# Fitting an antibody to a bacterial DUF961 protein

A surface that mixes hydrophobic side chains, charges and exposed backbone poses a chemical problem: a binder must cover the nonpolar parts while finding partners for the polar groups it buries. Here that surface belongs to a DUF961 domain-containing protein from Bacilli, and the binder is an antibody Fv. All structures and outcomes are computed rather than measured, so every statement about binding is a prediction from a modelled interface.

Target: MKYKLNLNNLLSTATEPTTKFIYENGEKTEKISGYAYRLLDLEFGEPVIVVLPKLKEIPVSTYVNVVNAIGTPYKNQNGAVLMSIKADDIRKAN

Starting Fv: VH: EVQLVQSGAEVKKPGASVKVSCKASGYTFTEHMIHWVRQAPGQGLEWIGGIYPSVGITVYRRKFQGRVTMTADTSTSTVYMELSSLRSEDTAVYYCARLRTADGEHVWGQGTLVTVSS VL: DVQVTQSPSSLSASVGDRVTITCRSSQSSPSELYPSTLSWYLHKPGKAPQLLIYEASNRASGVPDRFSGSGSGTDFTLTISSLQPEDFATYYCMQPGRGRRTFGQGTKVEIK

Antibody residues are marked VH or VL and numbered sequentially along each chain. Each trial makes one substitution in the parent sequence, the best design so far.

## The VL loops and the neighbouring VH surface

Trial 1 changes VL Gly99 to Met and scores about level with the parent sequence. This CDR-L3 position keeps its backbone hydrogen bonds to target Leu42 and Glu43, and the new side chain lies against Leu42 and Gly45. VH Ile57 also reaches target Leu11. The added contact brings no clear advantage, and glycine stays.

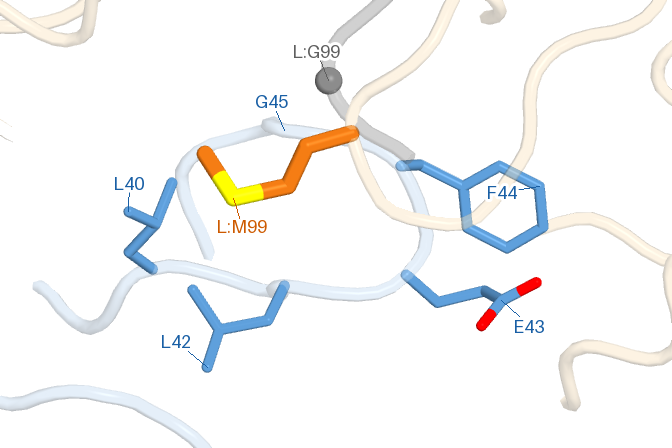
VL Gly99 to Met, with the old side chain gray, the new one orange, and target Leu40 and Leu42 through Gly45 blue. In every panel, a dashed line is a polar contact in that particular model; the description keeps to bonds found in a majority of the models.

In trial 2, VL Tyr34 to Arg, the modelled interaction gets weaker. The CDR-L1 tyrosine rests against target Phe44, whereas the variant cannot be placed reliably. A flexible, charged side chain is probably a poorer partner for that aromatic ring.

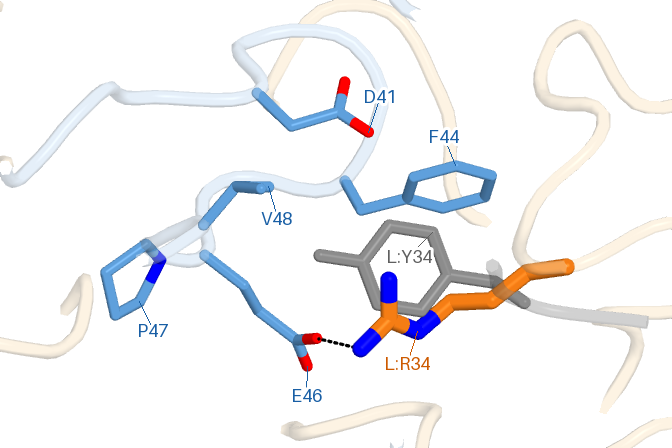
VL Tyr34 to Arg, beside target Asp41, Phe44, Glu46, Pro47 and Val48.

Trial 3, VL Leu33 to Tyr, scores far below the parent sequence. Leucine nestles among target Leu5, Leu7, Val48, Met83 and Ile85, a hydrophobic patch on the strands. The variant has no dependable structure, but tyrosine may be too bulky or too polar for this patch.

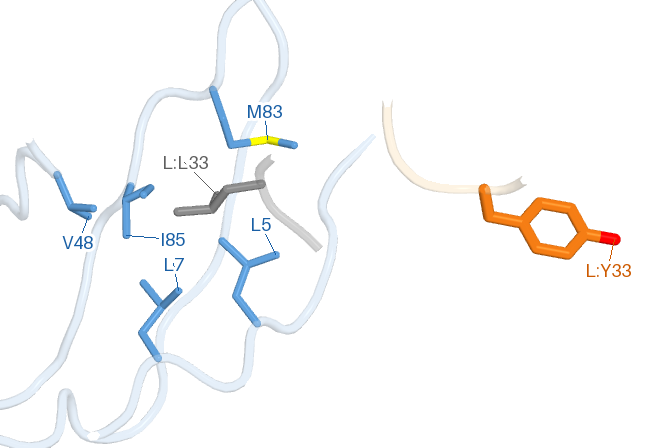
VL Leu33 to Tyr, overlaid on the parent's pose, with target Leu5, Leu7, Val48, Met83 and Ile85.

With VH Tyr52 to Met in trial 4, the modelled interaction becomes much weaker. The CDR-H2 tyrosine covers target Leu40, and where methionine would sit is uncertain. A rigid ring plausibly offers a packing surface that a flexible chain cannot match.

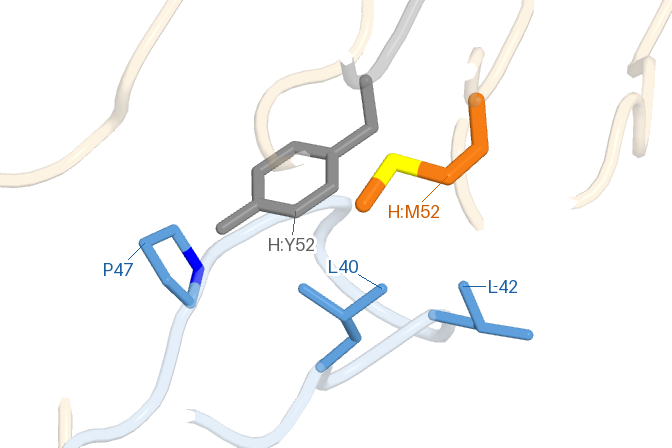
VH Tyr52 to Met, near target Leu40, Leu42 and Pro47.

## CDR-L3 along the target's Phe44 loop

Trial 5 takes VL Gly99 to Ser and scores below the parent sequence. The model is too uncertain to show whether the backbone bonds to target Leu42 and Glu43 survive. Because the larger methionine is tolerated, size alone cannot explain the result.

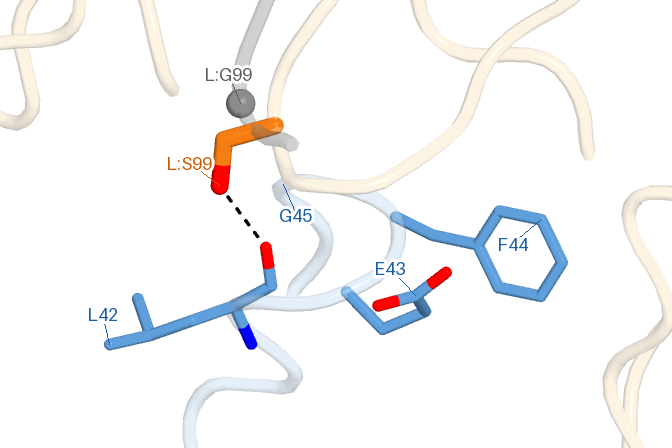
VL Gly99 to Ser, alongside target Leu42 through Gly45.

In trial 6, VL Pro96 to Asn, the modelled interaction gets stronger. Proline makes no steady target contact, while asparagine packs against target Phe44 and hydrogen-bonds to its backbone. This pairing, natural for an amide, apparently outweighs losing the contact of VL Tyr54 with target Ala80 and the bond from VL Gly99 to target Leu42. VL Asn96 enters the parent sequence.

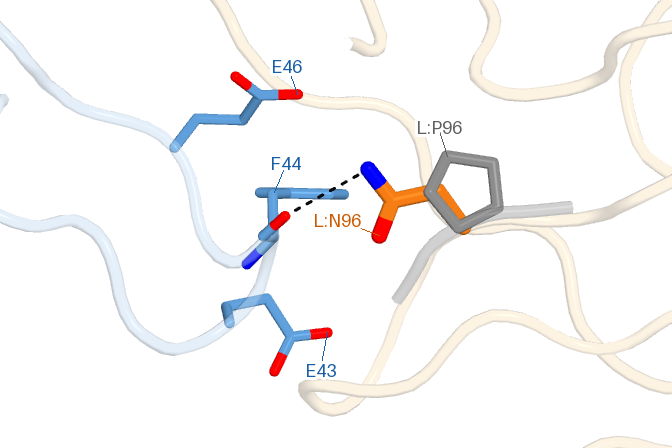
VL Pro96 to Asn, with target Glu43, Phe44 and Glu46.

Trial 7 changes VL Asn96 to Ala and scores far below the new parent sequence. Alanine only grazes target Phe44, and its methyl group cannot hydrogen-bond. A new contact between VH Arg100 and target Pro47 does not compensate, which supports the inference that the amide matters.

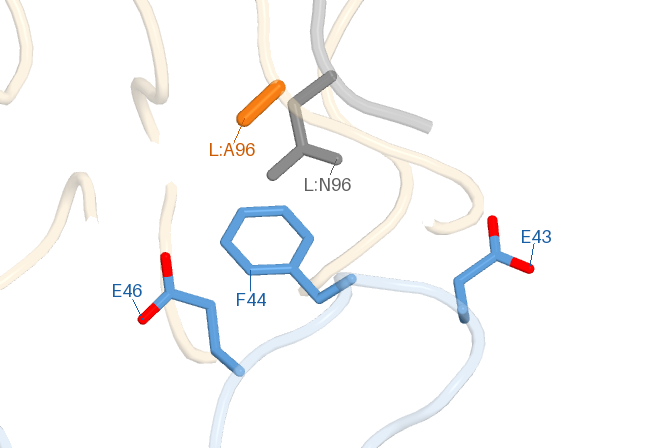
VL Asn96 to Ala, with target Glu43, Phe44 and Glu46.

## The CDR-H2 edge

Trial 8, VH Ile57 to Val, scores above the parent sequence. Both side chains touch target Leu42, so the local contact does not explain the gain. The smaller residue may let VH settle differently: VH Glu31 gains a backbone hydrogen bond to target Arg38 and VH Tyr52 meets target Thr13, while VH Val55 leaves target Leu11. VH Val57 is carried forward.

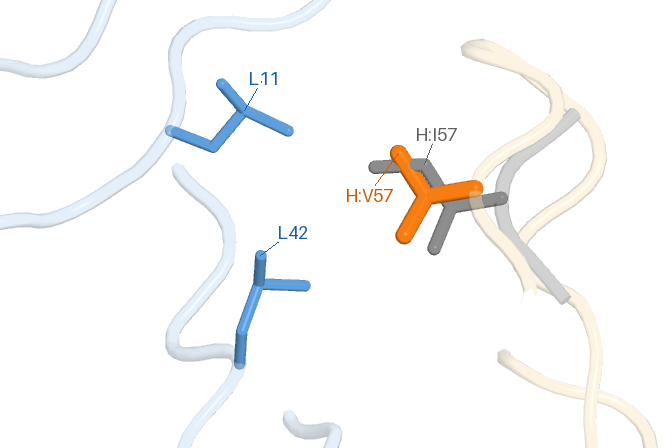
VH Ile57 to Val, near target Leu11 and Leu42.

VH Ser54 to Tyr, in trial 9, makes the modelled interaction much weaker. Serine scarcely reaches target Thr13, whereas tyrosine packs against Thr13 and Ser61 and hydrogen-bonds to Ser61 and the Ala14 backbone. Other contacts appear too, but those gained in trial 8 vanish, as does the bond from VL Glu32 to the target Asn6 backbone. The large ring may win its contacts at the expense of the overall fit.

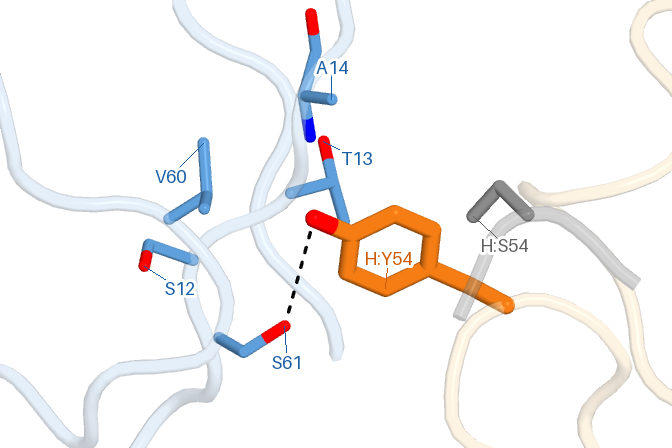
VH Ser54 to Tyr, among target Ser12, Thr13, Ala14, Val60 and Ser61.

## Backbone and charge in CDR-L3

Trial 10, VL Gly99 to Ala, scores far below the parent sequence. Glycine pairs backbone to backbone with target Glu43, and the variant yields no trustworthy arrangement. Altered loop geometry is possible, but methionine's tolerance in an earlier parent leaves the cause unresolved.

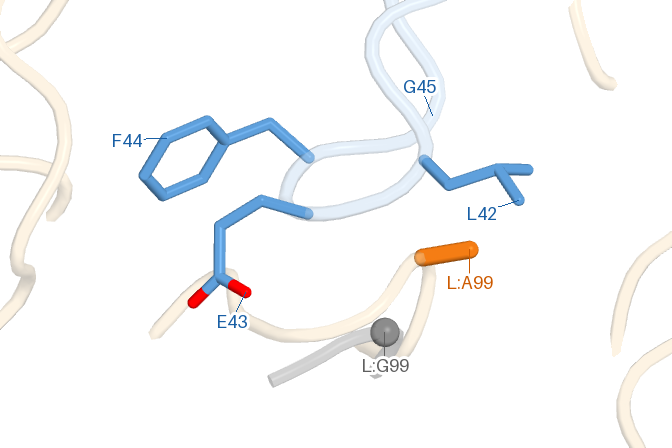
VL Gly99 to Ala, alongside target Leu42 through Gly45.

When trial 11 changes VL Gly97 to Asn, the modelled interaction gets much weaker. Glycine only brushes target Glu43 and Phe44, and the variant's placement is unclear, so contacts explain little. The loop may need glycine's small size or backbone freedom here.

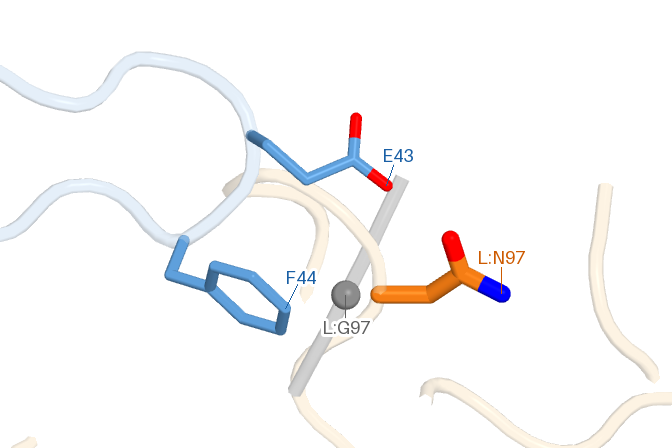
VL Gly97 to Asn, overlaid on the parent's pose, with target Glu43 and Phe44.

Trial 12 takes VL Arg101 to Val and scores far below the parent sequence. Arginine hydrogen-bonds to the target Phe44 backbone and forms a salt bridge with Glu46. No reliable complex emerges with valine, whose short, uncharged side chain could supply neither interaction.

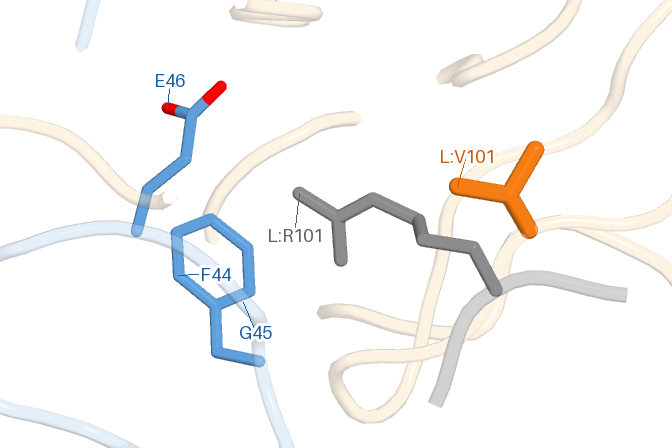
VL Arg101 to Val, beside target Phe44, Gly45 and Glu46.

## Both chains around target Glu43 to Gly45

In trial 13, VH Met33 to Thr, the modelled interaction weakens sharply. The CDR-H1 methionine lies against target Gly45, which threonine hardly reaches. VH Thr101 also loses its packing and hydrogen bond with target Glu46, and VL Glu32 its bond to target Asn6, although VH Tyr52 gains contact with target Pro47. Threonine seems too short to fill the space over Gly45.

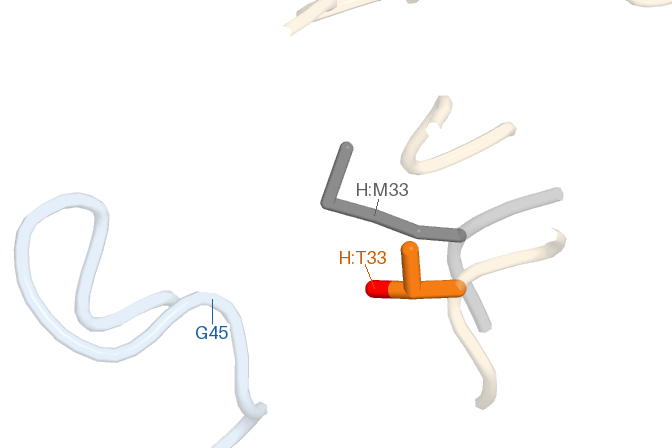
VH Met33 to Thr, next to target Gly45.

Trial 14, VL Ser31 to Phe, scores far below the parent sequence. Serine sits against target Phe44, and the variant cannot be positioned with confidence. Two aromatic rings can pack well, but there may be no room for another here.

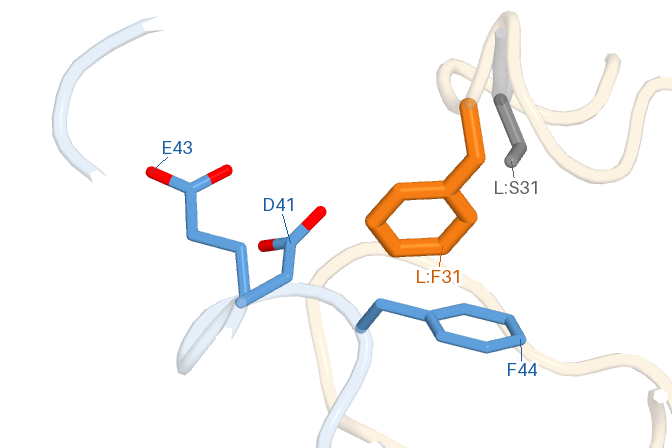
VL Ser31 to Phe, near target Asp41, Glu43 and Phe44.

Changing VL Arg98 to Asn in trial 15 weakens the modelled interaction. The backbone pairing with target Glu43 persists, but a further hydrogen bond to that residue disappears. VH Val55 gains target Leu11 and Ser61, while VH Val57 leaves target Leu42 and VH Glu31 loses its backbone bond to target Arg38. Removing a positive charge near an acidic loop may also contribute.

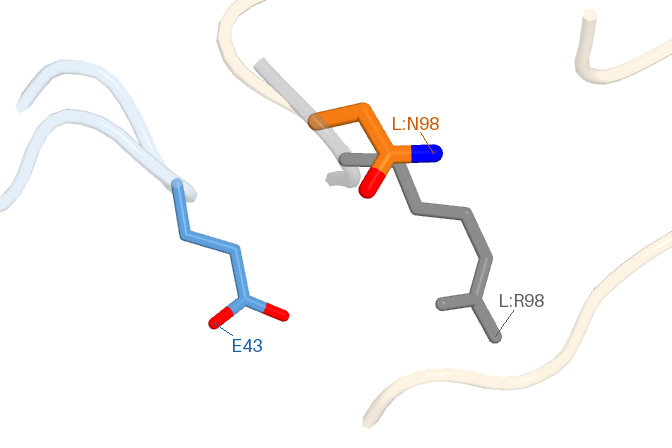
VL Arg98 to Asn, beside target Glu43.

Trial 16, VH Met33 to Phe, scores above the parent sequence. Where methionine meets only target Gly45, the ring spans Leu40, Gly45, Glu46 and Pro47. VH Tyr52 trades target Thr13 for Pro47 and Arg38, hydrogen-bonding to the latter. The broader packing appears to outweigh losing the salt bridge from VH Arg100 to target Glu46 and a bond from VL Arg98 to target Glu43. VH Phe33 is kept.

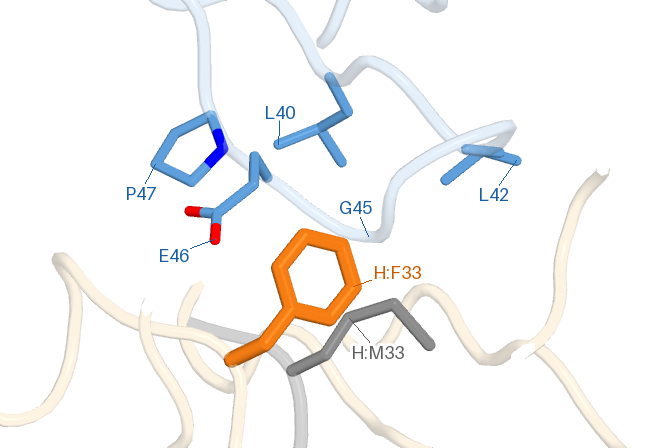
VH Met33 to Phe, with target Leu40, Leu42, Gly45, Glu46 and Pro47.

## The interface as a whole

The best design combines VL Pro96 to Asn, VH Ile57 to Val and VH Met33 to Phe. It scores far above the starting Fv, and its interface is predicted with confidence.

Final Fv: VH: EVQLVQSGAEVKKPGASVKVSCKASGYTFTEHFIHWVRQAPGQGLEWIGGIYPSVGVTVYRRKFQGRVTMTADTSTSTVYMELSSLRSEDTAVYYCARLRTADGEHVWGQGTLVTVSS VL: DVQVTQSPSSLSASVGDRVTITCRSSQSSPSELYPSTLSWYLHKPGKAPQLLIYEASNRASGVPDRFSGSGSGTDFTLTISSLQPEDFATYYCMQNGRGRRTFGQGTKVEIK

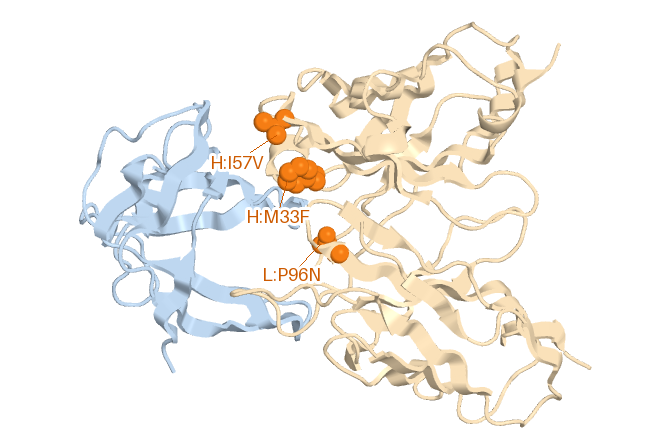
The final complex, with the target pale blue, the binder pale orange and side chains that differ from the start as orange spheres.

The predictions favor a binder that surrounds target Leu42 through Glu46. VL Ser31 and Tyr34 supply a small side chain and an aromatic one against Phe44. VL Asn96 and Arg101 offer hydrogen bonds to the target backbone, with the arginine also pairing with Glu46, while the backbones of VL Arg98 and Gly99 engage Glu43.

Around this segment, they favor fitted hydrophobic packing: aliphatic VL Leu33 on the strand patch, aromatic VH Phe33 and Tyr52 over target Leu40 and Pro47, and compact VH Val57 against target Leu42.

They disfavor bulky rings at VL 31, VL 33 and VH 54, a short side chain at VH 33, and loss of the CDR-L3 amide or arginines. The glycines at VL 97 and VL 99 are best retained, although methionine is tolerated at the latter in the starting design. Added contacts alone do not ensure a stronger predicted interaction, so each substitution must be judged across the whole interface.